# Reading a Helical Binder's Interface on a Lipoyl-Binding Domain Protein

## The surface under the binder

The face of the target covered here mixes acidic side chains with exposed hydrophobic and aromatic ones, spread over neighboring strands and the loops that join them. The target is a lipoyl-binding domain-containing protein, and the chain shown may be only one domain of it. Every structure below is a model, and every change in binding is a computed forecast, not an observation.

Target sequence: MKAMIEEIYSPCKGKVEEIFVDESSYVYEWEKLMMIQKNDGTVEEIKVGISGHIRSVNIEIGQEIDVDTLLLKLEDDLLITGCE

Starting binder sequence: SEDELAEELAEILYDMIKDFLLNDPNGDPEEFAELLKDIALEYFPDDPKKAFRVVRAAFKEVLEDDDVDEKRAHKAFVAVNVEFGKVIDAYLDN

Backbone model:
Amino acid sequence: MKAMIEEIYSPCKGKVEEIFVDESSYVYEWEKLMMIQKNDGTVEEIKVGISGHIRSVNIEIGQEIDVDTLLLKLEDDLLITGCE
Amino acid sequence: SEDELAEELAEILYDMIKDFLLNDPNGDPEEFAELLKDIALEYFPDDPKKAFRVVRAAFKEVLEDDDVDEKRAHKAFVAVNVEFGKVIDAYLDN
Repeated sequence: MKAMIEEIYSPCKGKVEEIFVDESSYVYEWEKLMMIQKNDGTVEEIKVGISGHIRSVNIEIGQEIDVDTLLLKLEDDLLITGCE
Repeated sequence: SEDELAEELAEILYDMIKDFLLNDPNGDPEEFAELLKDIALEYFPDDPKKAFRVVRAAFKEVLEDDDVDEKRAHKAFVAVNVEFGKVIDAYLDN
């Protein structure tokens, strides 16, 4: 069966302001992963409702990004949240 | 029961997501994500994390189907995370 790798694309155009994770990180649902400063001066917090291991971080602080930019890959651990 | 509601919602969402990916190739994923969010929250208006988890489970099941456009599915799922993130941020920032 396929591994469940989620590819997280930027929802907005902007510049990477802060990254809270790296390839060794385990993350919980809705944890802040990074912050993008949008061109209008507001900040977008990147969060996902998936828990699991960060497989790659494909951008760096200061990088200009667009809606087609892949930010990170997250391996969904598939086991965690069905009981809530 | 909540389990019966979640199963009913999951079936509805599965059909909607699969139809979007297979039969609506020019559809706007942001518009679609907003619709999924609204429907899921009708089922669980006081538990947006649970509503999201049902949507996530439906996407996971659709992605197991080799016939769908996986990149487009991932982009639609990111749009769902954006829509639910707004709702859950308001909830978590209380």

On the target, Glu6, Glu7, Glu44, Glu45 and Asp76 lie in strands, while Glu29 and Asp68 lie in loops. Among these acids sit Met4, Ile8, Tyr9, Pro11, Trp30, Val48 and Ile50. The binder is a 94-residue helical minibinder that meets this face with helices 3 and 4. In the starting model, binder residues Arg53 and Arg56 on helix 3 pair with target Glu29, while binder residues Phe52, Phe84 and Ile88 surround target Trp30.

Each trial applies one or more substitutions to the parent, meaning the best predicted design so far. A variant replaces the parent only if it is predicted to be better.

## Helix 4 over the Glu6–Tyr9 strand

Trial 1 places lysine in place of His74, arginine in place of Val78 and glutamine in place of Asn81. The variant is a far poorer predicted binder, so the parent stays. In the parent, His74 hydrogen-bonds to target Glu6, Val78 lies against Ile8, and the Asn81 side chain hydrogen-bonds to the backbone of Gly49. The model gives no reliable placement for the new side chains. One plausible factor is that a long, charged arginine suits the hydrophobic contact with Ile8 poorly, but the three effects cannot be separated.

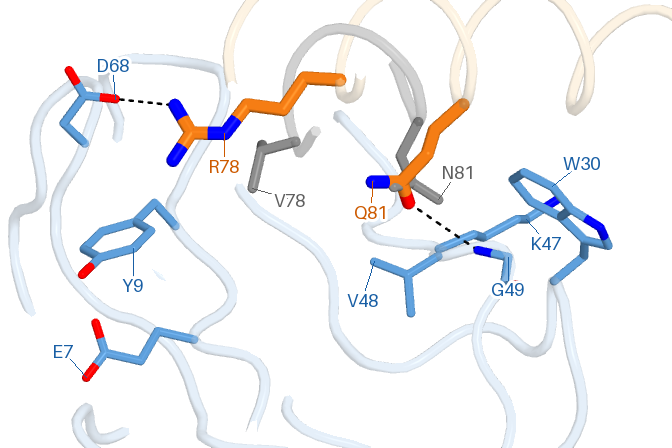
Arginine in place of Val78 and glutamine in place of Asn81, near target Tyr9, Val48 and Gly49; the old side chains are gray, the new ones orange and the target's residues blue. Here and below, any dashes link polar atoms that lie close in one sampled model; a bond that most other predictions lack is treated as absent in the text.

Trial 2 puts leucine in place of Ala10 on helix 1 and leucine in place of Phe77 on helix 4. Predicted affinity falls, and the parent is kept. Ala10 has no lasting contact with the target, whereas Phe77 rests on target Glu6 and Ile50. Leucine is also hydrophobic but lacks the aromatic ring, which may leave this spot less well filled. The variant's own contacts are too uncertain to confirm that.

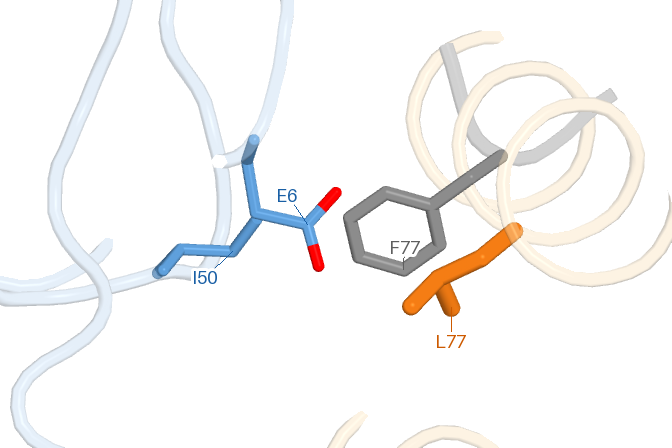
Leucine in place of Phe77, with target Glu6 and Ile50.

Trial 3 tests phenylalanine in place of Glu70, near the start of helix 4. The calculation disfavors it, and the parent carries on unchanged. Glu70 makes no steady contact with the target, and the position of the new ring is not predicted with confidence. The contacts therefore do not explain the result.

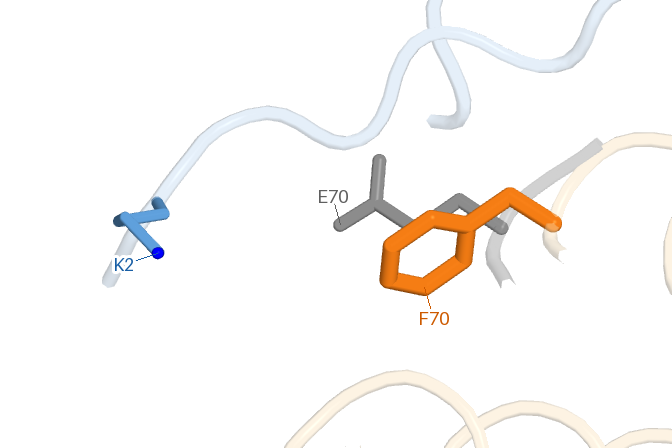
Phenylalanine in place of Glu70, with target Lys2.

## Asn81 and the Val48–Gly49 loop

Trial 4 isolates one position, with lysine in place of Asn81. This single substitution is predicted to destabilize the complex severely, and the parent stands. Asn81 sits against target Val48, and its side chain hydrogen-bonds to the backbone of Gly49. Lysine is longer and positively charged, so it probably cannot take over the role of the compact, neutral asparagine. No dependable new contacts are available to show where it goes.

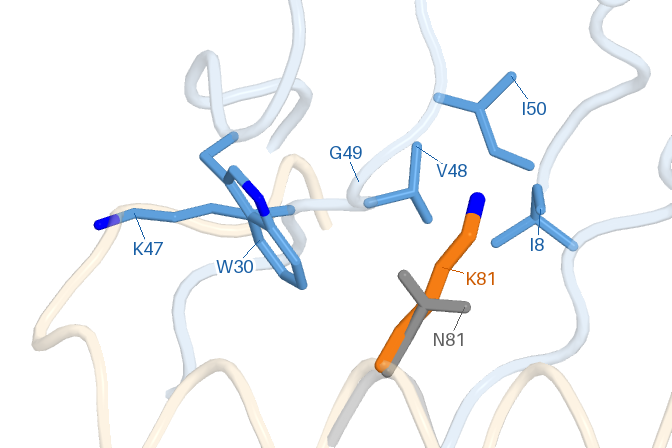
Lysine in place of Asn81, laid onto the earlier design's pose, with target Val48, Gly49 and Ile50.

Trial 5 combines asparagine in place of Glu70 with leucine in place of Asn81. The pair scores far below the parent, which is retained. Leucine's side chain cannot form the hydrogen bond that Asn81 makes to Gly49, a likely part of the cost. The change at position 70 came along with it, however, and the variant's interface is not modelled clearly enough to divide the blame.

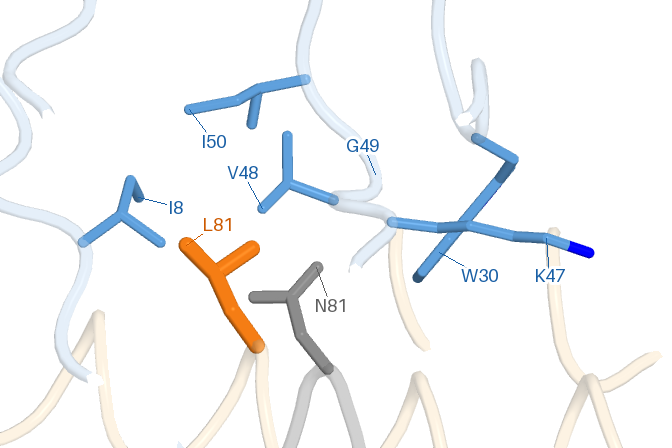
Leucine in place of Asn81, with target Val48, Gly49 and Ile50.

## Helix 3 and the acids at Glu29 and Asp76

Trial 6 joins methionine in place of Arg53 on helix 3 to tyrosine in place of His74 on helix 4. It is a poorer predicted binder, and the parent remains. Arg53 forms a salt bridge with target Glu29, and His74 hydrogen-bonds to Glu6 while also touching Glu7. Methionine carries no charge to offer Glu29, which may account for some of the loss. The share due to tyrosine is unknown, since neither new side chain is placed with confidence.

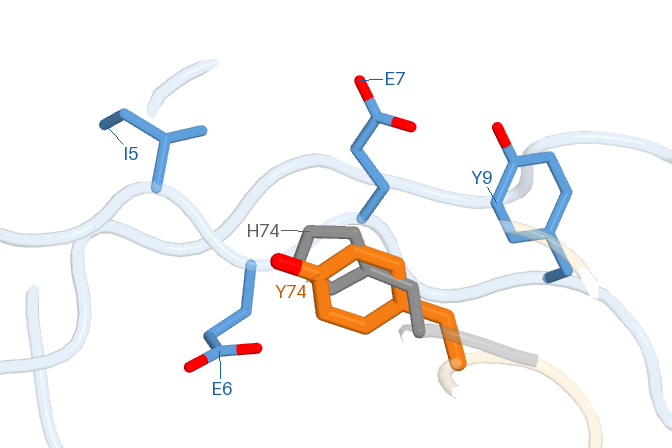
Tyrosine in place of His74, with target Glu6, Glu7 and Tyr9.

Trial 7 sets tyrosine in place of Lys60, on helix 3. The variant scores above the parent and becomes the new parent. Lys60 rests on target Met4. Tyr60 keeps that contact and adds both packing and a hydrogen bond to Asp76, though Arg56 gives up its contact with Ile50. A side chain that is both aromatic and able to hydrogen-bond seems well matched to a methionine beside an acid.

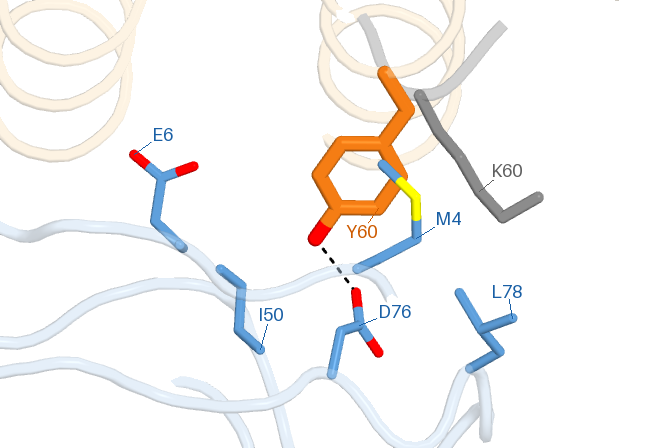
Tyrosine in place of Lys60, with target Met4 and Asp76.

Trial 8 brings glutamate in place of Arg56 and leucine in place of Lys75. The calculation sees almost no difference, so the parent is not replaced. Arg56 loses its salt bridge with target Glu29 and its hydrogen bond to the backbone of Gly49; Glu56 merely grazes Gly49 and Ile50. Lys75 gives up a salt bridge with Asp68, but Leu75 lies against Tyr9, Val67 and Asp68. Tyr60 also loses its contacts with Asp76. Perhaps the added hydrophobic contact offsets the lost charge pairs, but neither substitution is tested alone.

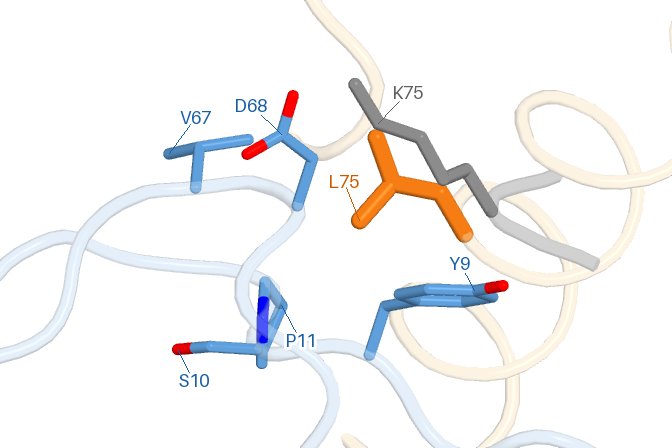
Leucine in place of Lys75, with target Tyr9, Val67 and Asp68.

## Helix 4 between Pro11, Glu44 and Trp30

Trial 9 introduces glutamine in place of Val82 and alanine in place of Gly85. Predicted affinity rises, and this variant is the new parent. Val82 touches target Pro11; Gln82 keeps that contact and adds hydrogen bonds to Glu44 and to the backbone of Glu45. Gly85 has only a marginal contact with Trp30, while Ala85 reaches both Trp30 and Lys47. More polar contact at one position and a little more bulk at the other may both help, and the gain belongs to the pair.

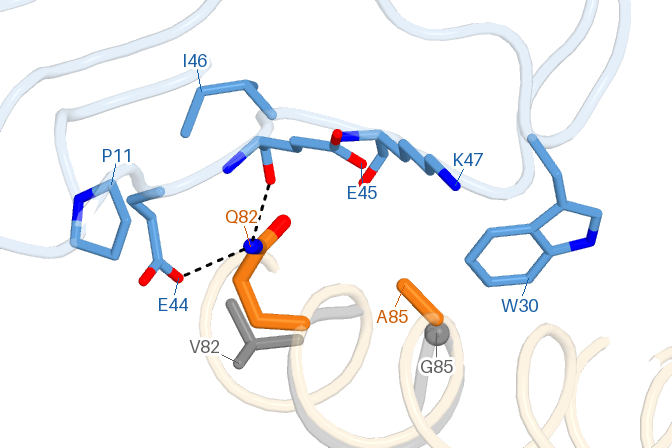
Glutamine in place of Val82 and alanine in place of Gly85, with target Pro11, Trp30, Glu44 and Lys47.

Trial 10 pairs tyrosine in place of Phe77 with glutamine in place of Asn81. The result is a much poorer predicted binder, and the parent is kept. Gln81 reproduces the contacts of Asn81 with target Val48 and Gly49. Tyr77, however, keeps Glu6 but loses Ile50, and Gln82 loses its hydrogen bonds to Glu44 and Glu45. These losses fit the direction of the change, but they do not show which substitution causes it.

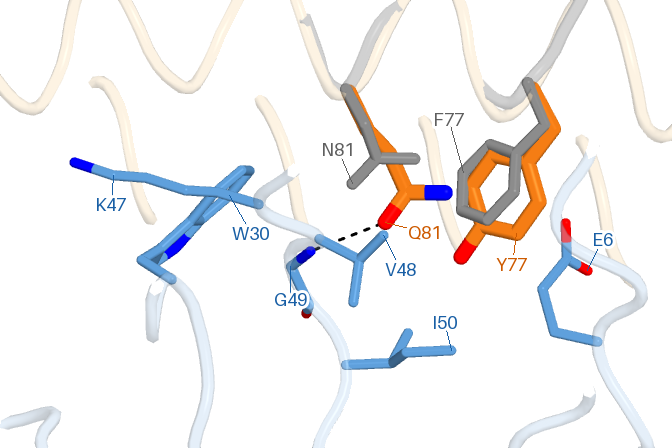
Glutamine in place of Asn81 and tyrosine in place of Phe77, with target Glu6, Val48, Gly49 and Ile50.

## The far end of helix 4

Trial 11 has glutamate in place of Leu92. The score hardly moves, and the parent holds its place. Neither side chain makes a steady contact with the target, which agrees with the flat result.

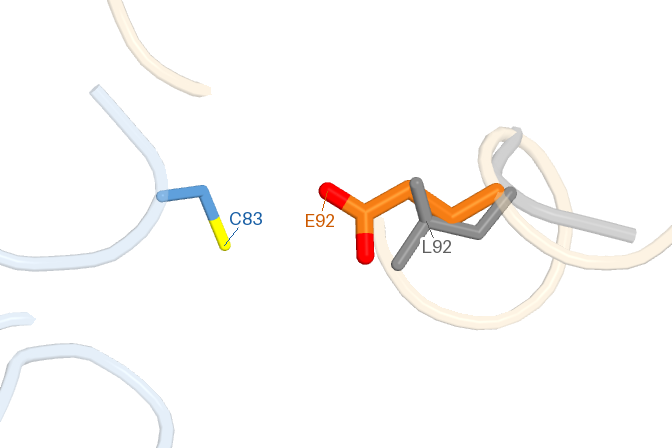
Glutamate in place of Leu92, with target Cys83.

Trial 12 makes a conservative change, glutamate in place of Asp89. Again the prediction is essentially level, and the parent stays. Asp89 forms a salt bridge with target Lys47 but also sits near the like charge of Glu45. Glu89 only brushes Lys47 and is no longer close to Glu45, so a lost attraction and a relieved repulsion may roughly cancel.

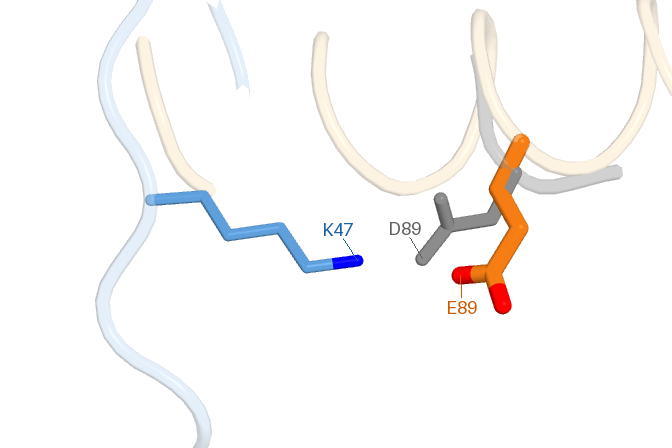
Glutamate in place of Asp89, with target Lys47.

## Both helices around Gly49 and Glu29

Trial 13 combines threonine in place of Lys49, asparagine in place of Val78 and valine in place of Asn81. The calculation disfavors the set, and the parent is unchanged. Lys49 loses its contact with target Trp30. Asn78 gains hydrogen bonds to the backbone of Glu7 and Tyr9, yet Val81 loses the one to Gly49. That lost bond is a reasonable suspect, since valine's side chain cannot form it, but three changes are mixed here.

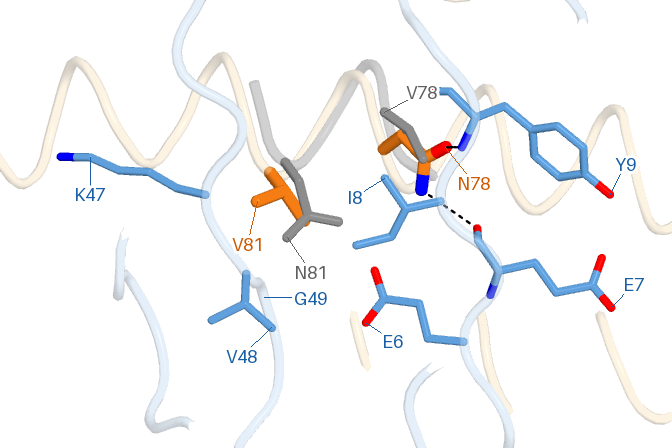
Asparagine in place of Val78 and valine in place of Asn81, with target Glu7, Tyr9, Val48 and Gly49.

Trial 14 examines asparagine in place of Arg56 by itself. Predicted affinity falls, and the parent is retained. The salt bridge with target Glu29 and the hydrogen bond to the backbone of Gly49 both vanish, leaving faint contact with Ile50 and Asp76. Arg53 loses its own salt bridge with Glu29 as well. Removing a positive charge from an acidic neighborhood is the simplest explanation.

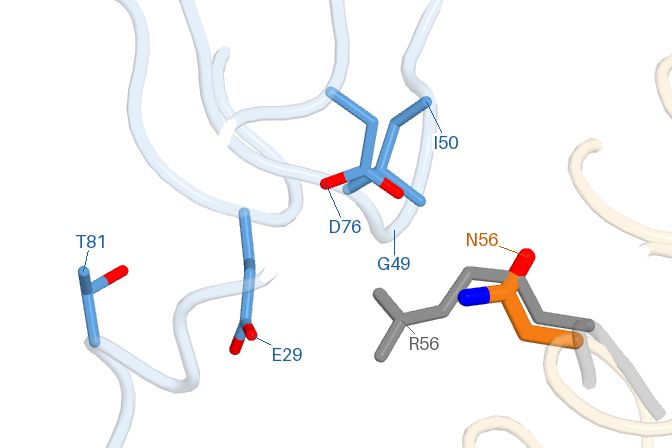
Asparagine in place of Arg56, with target Glu29, Gly49 and Asp76.

Trial 15 isolates alanine in place of Gln82. The variant is a poorer predicted binder, so the parent continues. Ala82 makes no steady contact, whereas Gln82 touches target Pro11 and hydrogen-bonds to Glu44 and to the backbone of Glu45. Alanine is probably too small to reach them. Arg56 gains a salt bridge with Asp76, but this does not rescue the prediction.

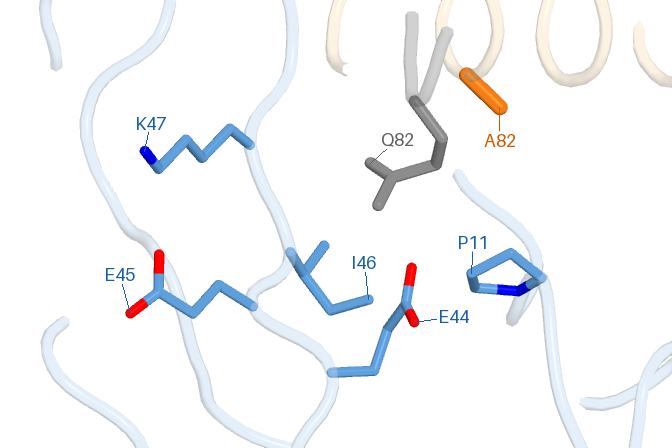
Alanine in place of Gln82, with target Pro11, Glu44 and Glu45.

Trial 16 uses lysine in place of Arg53 and threonine in place of Ile88. Together they score below the parent, which stays. Lys53 keeps the positive charge but hardly meets target Glu29, and Arg56 also loses its salt bridge there. Thr88 is smaller and more polar than isoleucine and retains only a slight contact with Trp30. Either change could contribute.

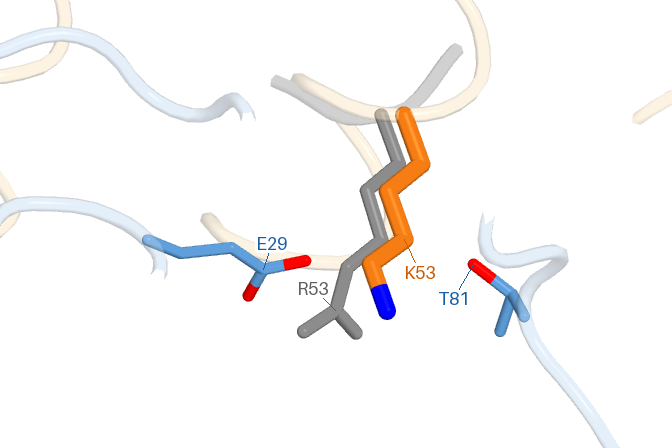
Lysine in place of Arg53, with target Glu29.

## Trp30 and Pro11 beneath the helices

Trial 17 carries methionine in place of Phe52, glutamine in place of Val78 and methionine in place of Ala85. It is predicted to destabilize the complex strongly, and the parent remains. The whole binder shifts on the target. Met52 leaves Trp30 and Gly49 for Ile80, Gln78 has only weak contacts, and both helix 3 arginines lose their salt bridges with Glu29. Met85 still reaches Trp30, but its extra bulk may not fit the original arrangement. The shift prevents any finer assignment.

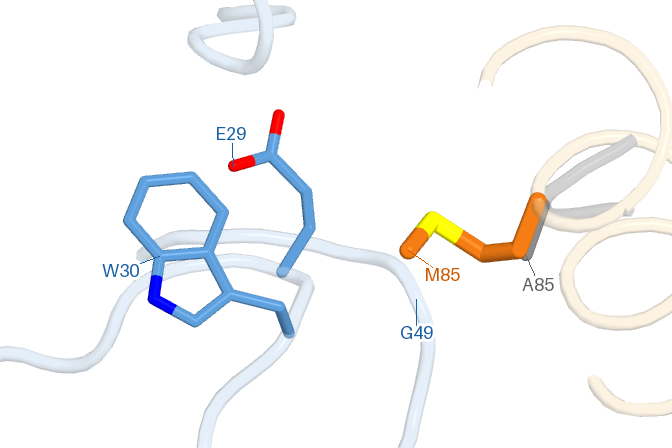
Methionine in place of Ala85, with the old binder laid onto the new pose and target Glu29, Trp30 and Gly49 drawn.

Trial 18 comprises histidine in place of Ala79, valine in place of Gln82 and serine in place of Asp93. The calculation favors it, and it becomes the parent. His79 newly touches target Pro11, and Val82 keeps its contact there while giving up the hydrogen bonds to Glu44 and Glu45. Position 93 makes no steady contact before or after. The added ring beside Pro11 may compensate for the lost polar contacts, but the improvement belongs to the combination.

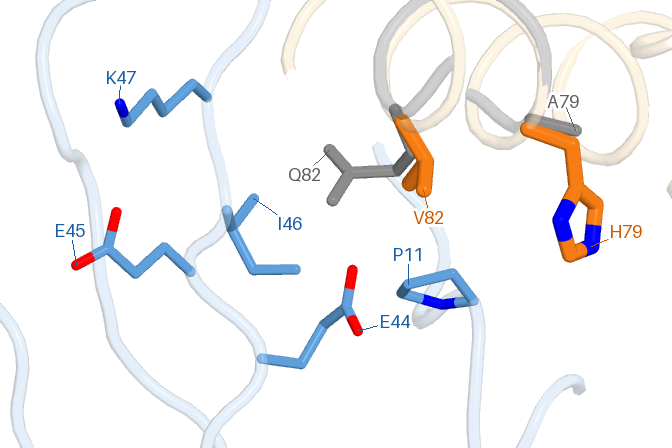
Valine in place of Gln82 and histidine in place of Ala79, with target Pro11, Glu44 and Glu45.

Trial 19 substitutes aspartate in place of Phe84 and methionine in place of Ile88. The variant scores far below the parent, which is kept. Phe84 and Ile88 both rest on target Trp30. A small, charged aspartate is a poor substitute for an aromatic ring against tryptophan, a likely contributor, though the model offers no trustworthy view of the altered interface.

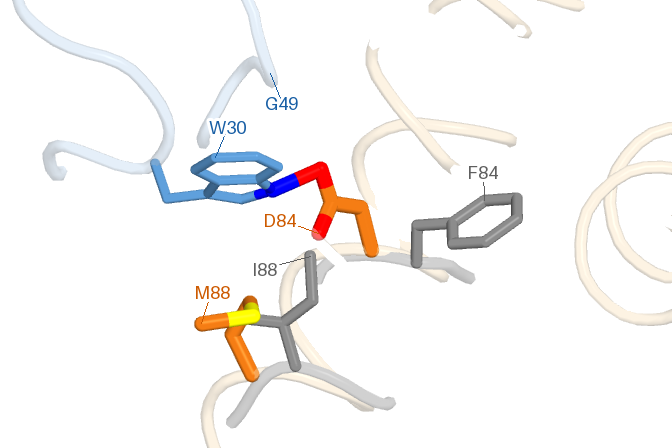
Aspartate in place of Phe84 and methionine in place of Ile88, with target Trp30 and Gly49.

## The best predicted design

The overall best is the variant from trial 18, a far better predicted binder than the start. It differs by Tyr60, His79, Ala85 and Ser93; position 82 has returned to valine.

Best design sequence: SEDELAEELAEILYDMIKDFLLNDPNGDPEEFAELLKDIALEYFPDDPKKAFRVVRAAFYEVLEDDDVDEKRAHKAFVHVNVEFAKVIDAYLSN

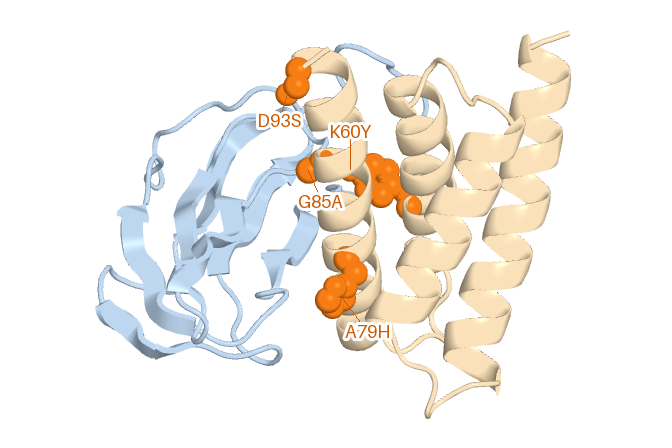
The whole final complex, with the target pale blue, the binder pale orange and the side chains that differ from the start shown as orange spheres.

## What this target wants from a binder

The predictions favor positive charge on helix 3 facing target Glu29. Arginine at position 56 has the clearest support, because asparagine alone is worse there, although glutamate paired with Leu75 is roughly neutral. Arg53 looks useful too, but its replacements were tested only in combinations. At position 60, tyrosine is preferred to lysine, meeting both Met4 and Asp76.

Around Trp30, the predictions favor keeping Phe52, Phe84 and Ile88 as hydrophobic cover, with small alanine at position 85. The evidence for each comes from combined substitutions. Over the Glu6–Tyr9 strand, His74, Phe77 and Val78 are likewise best left alone, since every set that changes them is predicted to be worse.

Asn81 deserves the most caution. Lysine alone is strongly disfavored, and every set with another residue there also loses. A compact side chain that can hydrogen-bond to the backbone of Gly49 appears to suit the site. Beside Pro11, position 82 needs more reach than alanine provides; glutamine and valine both appear in improved designs, the latter alongside His79.

Positions 89 and 92 tolerate glutamate, so they offer room for other design goals. Distance from the target is no guarantee of freedom, however: phenylalanine at position 70 is disfavored for reasons the contacts do not reveal.